A patch of protein that mixes greasy side chains, charged groups and open strand edges poses a chemical problem: a partner must cover the hydrocarbon without leaving polar groups stranded away from water. Here that patch belongs to a glycoside-hydrolase family GH114 TIM-barrel domain-containing protein from Spirochaetales, and the partner is a 71-residue minibinder. All structures and binding effects below are computed and would need confirming by experiment.

Target sequence: MNYDLLIIDLFSNASTSLSQSDVSSLKTKQNGGTRLVIAYMSIGEAENYRFYWKQDWKTGSPSWLREENPEWPGNYAVRYWHPDWKKIIYGNSDAYLDRILAAGFDGVYLDKIDVFEYFEK

Starting binder, the first running best: MSLIEELFSYPPKKLKIKVLAALYKSVDDDGSIIVFNGKFYVIEDNKLYEIDEDGSLRLVENVKILILPKR

The predicted pose of the binder on its target:
């Protein structure tokens, strides 16, 4: 297919991420042209199947982990300004964004940037 | 402050407010943006729009988009 922009998950399965060579190969169209490869990342909700999820996490523990989204089981609103959540998402080599960039993605598709509305009640 | 840090602000700062206002113009209203090459974009009706400096949306012509499920 000749798609110009591909939005995908860094992870092909719960424990397996795309390699640099996997991402590089996706940047080539079938016709030999190039495309942008963009990685999905939720920054307003924590997802309980992600690499960063701890088995003992539940609403209120850690304090920045809030209520489960009733429309998306396994997704929890987060106090996204909390330093511990920021450390999960960016600013160090183990962080989600840093892993996306290290795999060679061209950019990010940031989901749930409007979660502040949950906290505006 | 970096672009990414502004997206994590609470209460939302000027850049995040601009991005959110652009999202409210979208029918999809899924709270998602693309960040690429220092710029912000939204997807509406399978089309890519750049969020300009004044918060208006500008169509990026001739972009075929594929979004794969996250699960």
């Amino acid at each position: 297919m000749n798609y110009d922009l591909l939005i995908i998950d860094l992870f092909s399965n719960a424990s397996t991420s795309l390699s640099q060579s996997d991402v590089s190969s996706l940047k080539t169209k079938q016709n030999g042209g190039t495309r942008l490869v963009i990685a999905y990342m939720s920054i307003g909700e924590a997802e309980n199947y992600r690499f960063y999820w701890k088995q003992d996490w539940k609403t209120g523990s850690p304090s920045w982990l809030r209520e489960e989204n009733p429309e998306w089981p396994g997704n929890y609103a987060v106090r996204y300004w909390h330093p511990d959540w920021k450390k999960i998402i960016y600013g160090n080599s183990d962080a989600y964004l840093d892993r996306i960039l290290a795999a060679g993605f061209d950019g990010v598709y940031l989901d749930k940037i409007d979660v502040f509305e949950y906290f505006e009640k | 402050m970096s672009l990414i840090e502004e997206l994590f602000s609470y209460p939302p700062k000027k850049l995040k407010i601009k991005v959110l206002a652009a999202l409210y113009k979208s029918v999809d209203d899924d709270g998602s943006i693309i960040v690429f090459n220092g710029k912000f974009y939204v997807i509406e009706d399978n089309k890519l729009y750049e969020i300009d400096e004044d918060g208006s949306l500008r169509l990026v012509e001739n972009v075929k988009i594929l979004i794969l499920p996250k699960r």

Does binding get worse or better when the binder carries L20V/K64E/I67K? Most likely neither. The shorter Val20 loses the target's Ile113, while Lys67 keeps target Ile7 and adds Tyr109. Glu64 preserves the hydrogen bonds to target Asp4 and Leu5, presumably because it makes them with its backbone. The starting design stays.

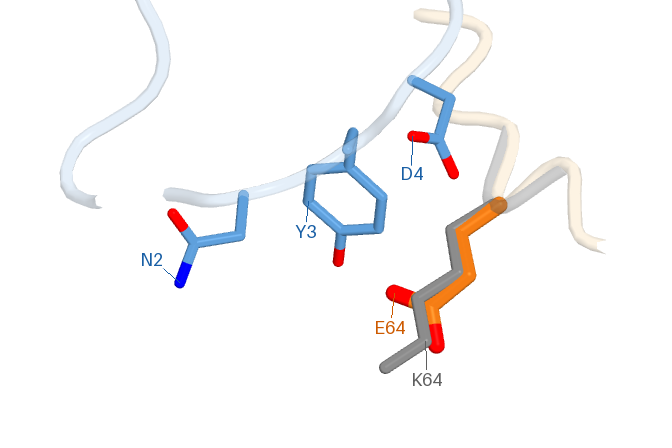
K64E beside target Asn2, Tyr3 and Asp4, with the old side chain gray, the new one orange and target residues blue. In every panel, a dashed line is a polar contact in that particular model; only those that persist from model to model count as bonds in the text.

What does G31R/S32V do to the interaction? It is predicted to loosen it. Arg31 gains a salt bridge to target Asp114 but gives up glycine's backbone hydrogen bond with target Ile113. Val32 lacks the hydroxyl that bonded to target Tyr109 and Asp111. The new charge pair apparently cannot repay these losses.

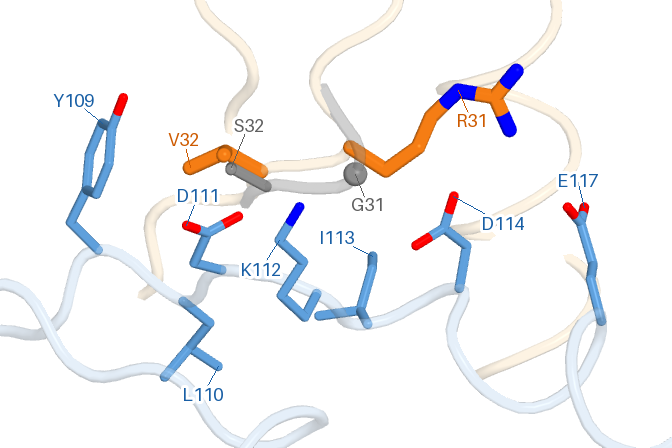
G31R/S32V along the target stretch from Tyr109 to Asp114.

What's the binding verdict on F8L/I33V? Indifferent: no real change is predicted. Leu8 loses target Trp85 but still nestles among Ile43, Tyr80, Lys86, Ile89 and Tyr90. Val33 retains target Leu110 and Ile113. Smaller hydrophobic side chains seem adequate at both positions, though the mutant is not carried forward.

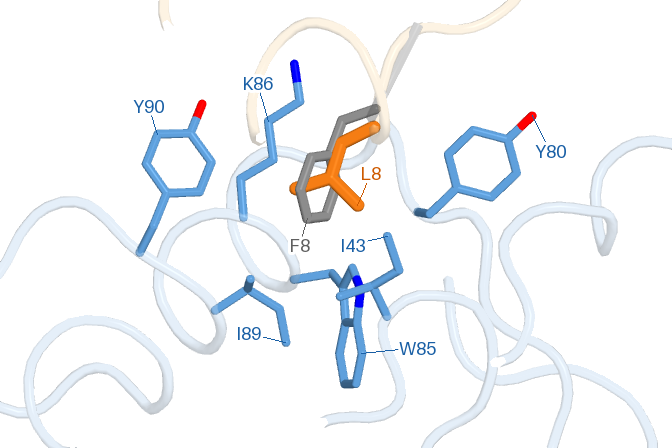
F8L among target Ile43, Tyr80, Trp85, Ile89 and Tyr90.

If you tried K64E/L68K, what would you anticipate? Essentially no change in computed binding. Both positions keep their backbone pairing with the target, and Lys68 lies against target Leu6 and Ile8 as leucine did. Lysine's long hydrocarbon stem probably serves as a stand-in.

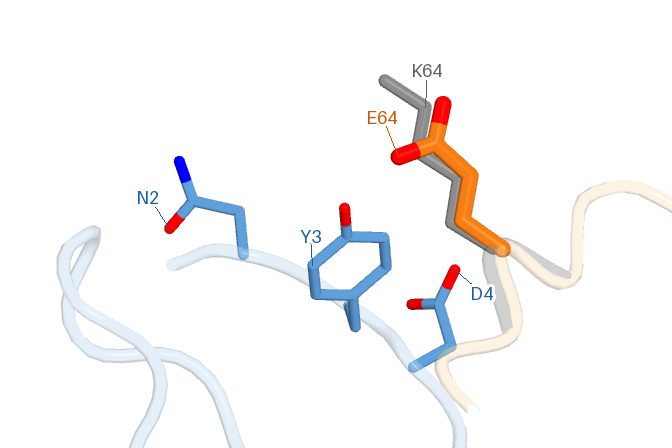
K64E next to target Asn2, Tyr3 and Asp4.

Is binding worse or better with S9F/D30V? Most likely neither. Position 9 trades a backbone hydrogen bond to target Tyr80 for one to Lys86, while the binder's Tyr10 slips off target Tyr80 and Trp81, so gains and losses may cancel. Position 30 has little to do with the target before or after.

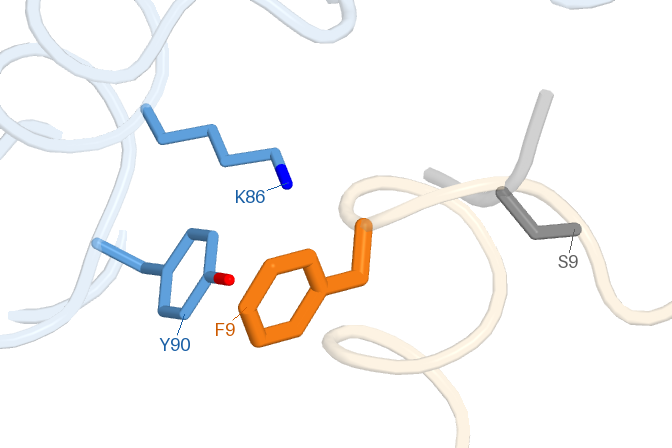
S9F near target Lys86 and Tyr90, with the old binder overlaid on the new model.

Can you say what P12L/I34L/I65T does to the interaction? It loosens it, by prediction. Position 12 moves from target Phe116 to Tyr80, and the binder's Phe8, Ser9 and Tyr10 all lose that tyrosine. Leu34 exchanges target Ile38 for Leu5 and Ile7, and Thr65 sets a more polar side chain against target Leu5. The disturbance around Tyr80 may matter, but no single replacement can be blamed.

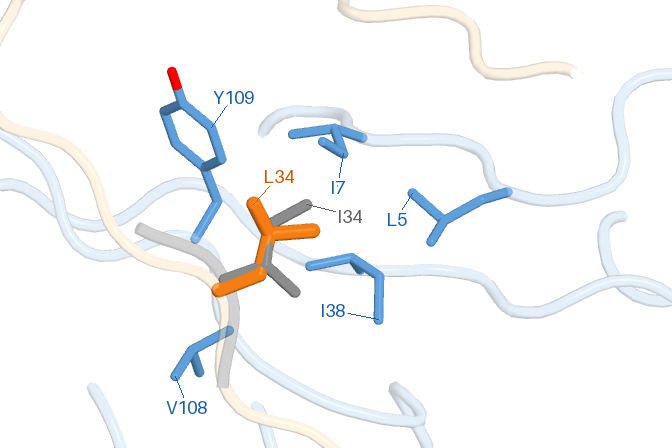
I34L amid target Leu5, Ile7, Ile38 and Tyr109.

What's the verdict on I65R/K70M? Indifferent: modelled binding holds. Arg65 leaves the side chain of target Leu5 for Tyr3 and pairs with the backbone of Asp4 and Leu5, suggesting that the binder's strand can slide. Met70 drops lysine's hydrogen bond to target Tyr40 and salt bridge to Glu47, so those links appear dispensable here.

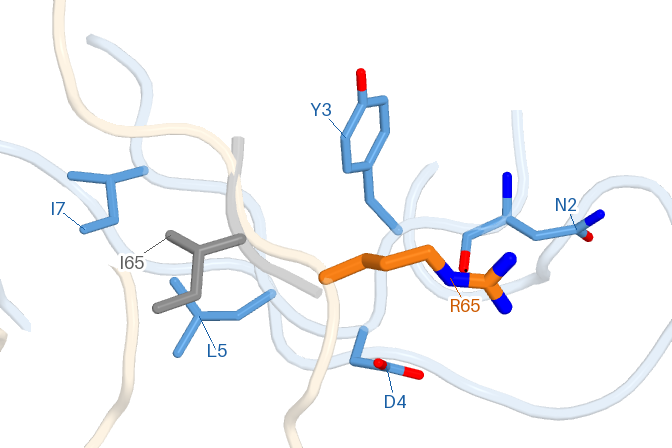
I65R beside target Tyr3, Asp4, Leu5 and Ile7.

What would you expect from K16Y/I33Y? A large decline in predicted binding. Tyr16 keeps a hydrogen bond to the backbone of target Ile113 and adds contact with Phe116. Tyr33 keeps its backbone pairing with target Leu110 but no longer rests against that side chain, and the binder's Ser32 loses its bond to target Asp111. A bulky, polar-tipped ring may fit poorly at 33, though neither replacement is tested alone.

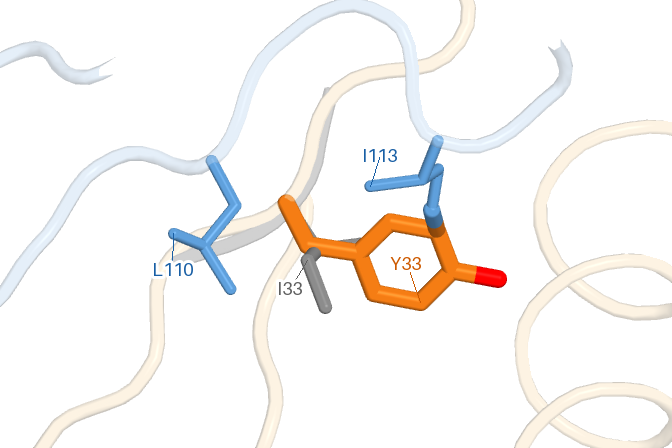
I33Y with target Leu110 and Ile113.

Does binding get worse or better with E5K/P69V? Better, most likely, and this mutant becomes the running best. Pro69 had no lasting contact, whereas Val69 reaches target Ile8, Asp9 and Tyr40, even as the binder's Lys70 releases target Tyr40 and Glu47. Lys5 leans on target Tyr90 as glutamate did. Extra packing just past the binder's last strand is a plausible cause, but the charge reversal may contribute.

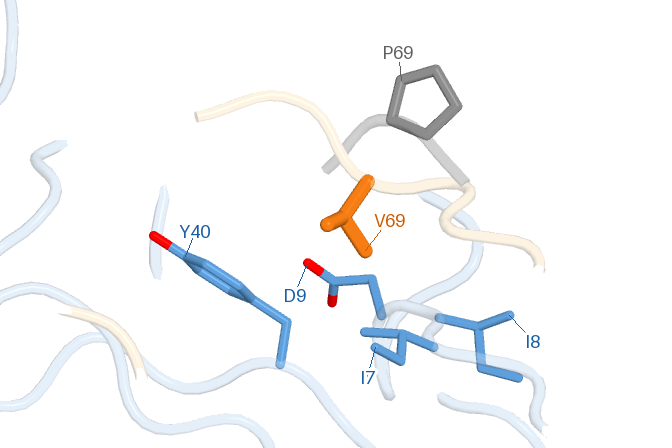
P69V beside target Ile7, Ile8, Asp9 and Tyr40.

What does F8Q/L48A do to the interaction? It is predicted to loosen it greatly. Of the largely hydrophobic target pocket that held Phe8, polar Gln8 touches only Tyr90, and Ala48 falls short of target Leu5. Both replacements strip away nonpolar contact, which probably explains the drop.

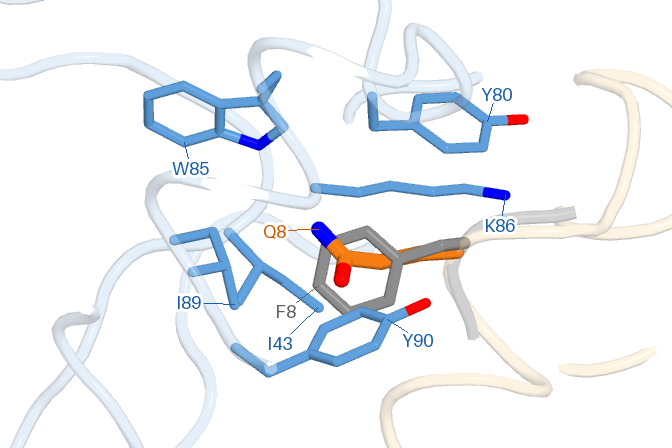
F8Q with target Ile43, Tyr80, Trp85, Ile89 and Tyr90.

What's the binding verdict on D29N/I33V/K64E? Favorable: stronger predicted binding, and all three join the running best. Asn29 removes a negative charge that sat near target Asp114, while Val33 and Glu64 keep their predecessors' contacts. Those two have each appeared in neutral mutants, so relief of repulsion is the likeliest explanation, although it is not isolated.

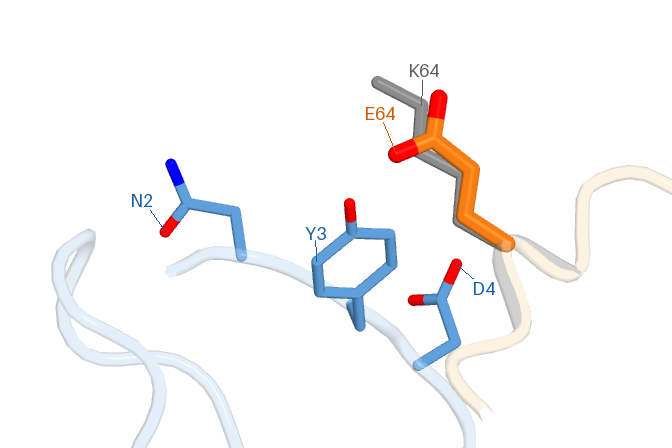
K64E alongside target Asn2, Tyr3 and Asp4.

If you tried F8L/K16R, what would you anticipate? A decline in computed binding. Arg16 settles against target Tyr80 and hydrogen-bonds to it, while Leu8 lacks phenylalanine's contacts with target Tyr80 and Trp85. Leu8 kept Tyr80 in the earlier neutral mutant, so arginine may be competing for that ring.

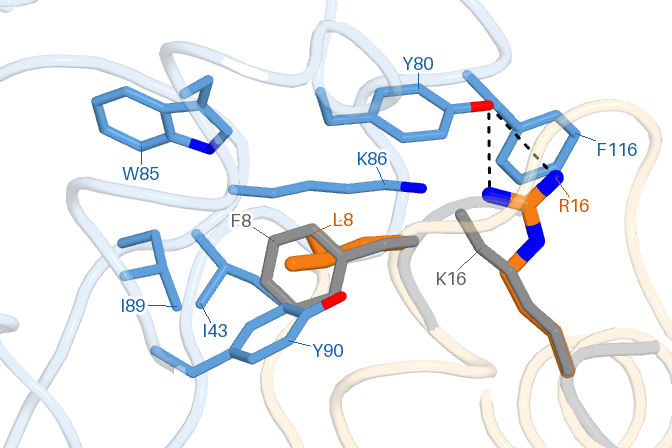
F8L/K16R among target Ile43, Tyr80, Trp85, Tyr90 and Phe116.

Is binding worse or better with K5F/R71Y? Worse, most likely. Phe5 merely keeps the contact with target Tyr90. Tyr71 finds target Tyr40 and escapes the like charge of Lys112, but forfeits arginine's salt bridge to target Asp111, which may be worth more.

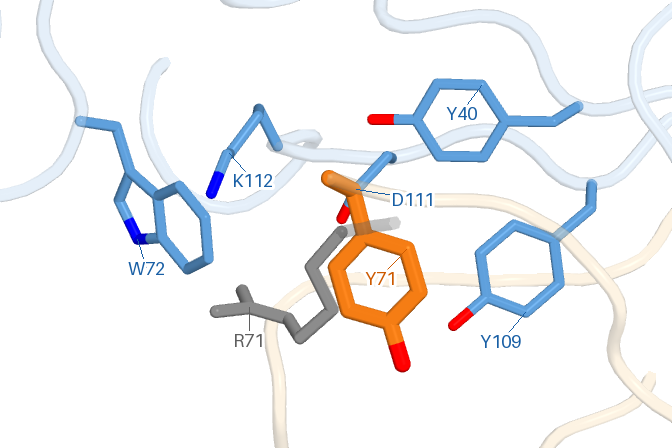
R71Y near target Tyr40, Trp72, Asp111 and Lys112.

Can you say what V19D/V33I/R71Q does to the interaction? It is expected to loosen it. Gln71 also gives up the salt bridge to target Asp111. Asp19 puts a charge where valine grazed the target's nonpolar Ile113, while Ile33 makes the same contacts as valine. This second decline strengthens the case for Arg71, though Asp19 could share the blame.

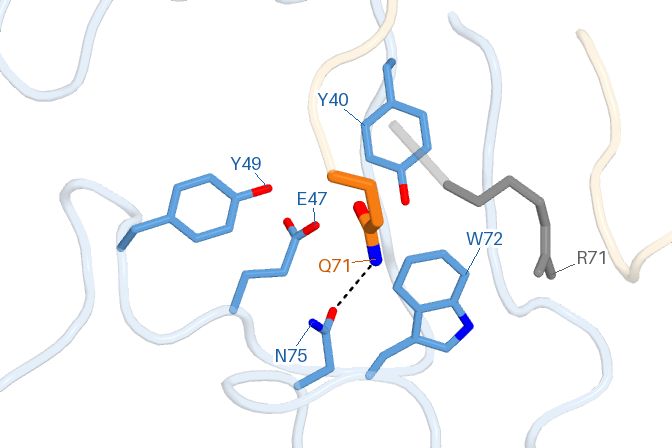
R71Q near target Tyr40, Glu47 and Trp72, with the old binder overlaid on the new model.

What's the verdict on I4V/F8L? Favorable: modelled binding is stronger, and both replacements enter the running best. Val4 still meets target Leu97 and Leu110, and Leu8 keeps the whole target pocket except Trp85. Nearby, the binder's Tyr10 swaps packing against target Tyr80 and Trp81 for a backbone hydrogen bond to Tyr80, and its Pro12 gains target Trp81 and Phe119. The smaller side chains may let the helices settle differently. Having appeared in neutral, worse and better mutants, F8L cannot claim the gain alone.

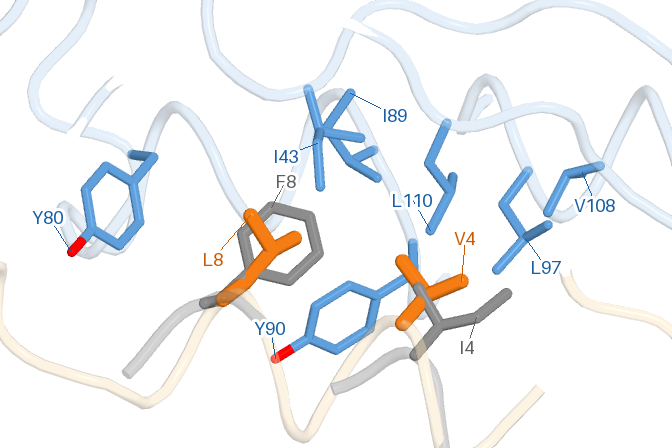
I4V/F8L among target Ile43, Tyr80, Tyr90, Leu97 and Leu110.

What would you expect from V33A/V63I/E64R? A decline in predicted binding. Ala33 keeps its backbone pairing but no longer reaches the side chains of target Leu110 and Ile113. Ile63 adds contact with target Asp4, and Arg64 keeps glutamate's contacts. An underfilled space at 33 is the simplest reading, though the binder's Tyr10 and Pro12 also lose their holds on target Tyr80's hydrogen bond and Trp81, respectively.

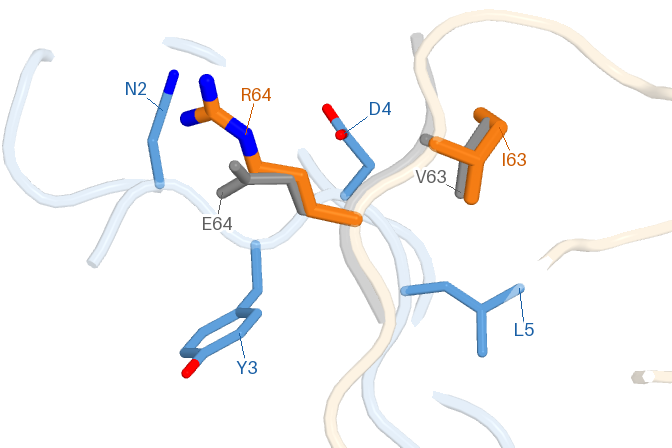
V63I/E64R beside target Asn2, Tyr3, Asp4 and Leu5.

The best design overall carries I4V/E5K/F8L/D29N/I33V/K64E/P69V and is predicted to bind far better than the start.

Final sequence: MSLVKELLSYPPKKLKIKVLAALYKSVDNDGSVIVFNGKFYVIEDNKLYEIDEDGSLRLVENVEILILVKR

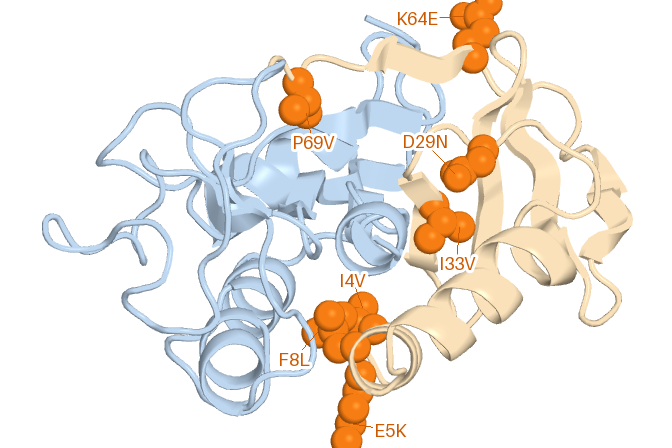
The final complex, with the target pale blue, the binder pale orange and side chains that differ from the start as orange spheres.

The predictions favor a binder that pairs backbone with two target segments: binder positions 31, 33 and 35 with the stretch from Val108 to Ile113, and binder positions 64, 66 and 68 with the stretch from Asp4 to Ile7. The second pairing tolerates several charged side chains. The first is choosier, favoring Gly31 and Ser32 kept together, and valine or isoleucine at 33 against target Leu110 and Ile113.

Around these strands, the predictions favor leucine or phenylalanine at binder position 8, with leucine doing best alongside Val4. They also favor a small hydrophobic residue such as valine at 69, a neutral one at 29 near target Asp114, and arginine at 71 facing target Asp111. Since every mutant combines replacements, the cautions are inferences: avoid a polar side chain at 8, a tiny or bulky one at 33, and changes that sacrifice the hydrogen bonds at 31 and 32 or the salt bridge at 71.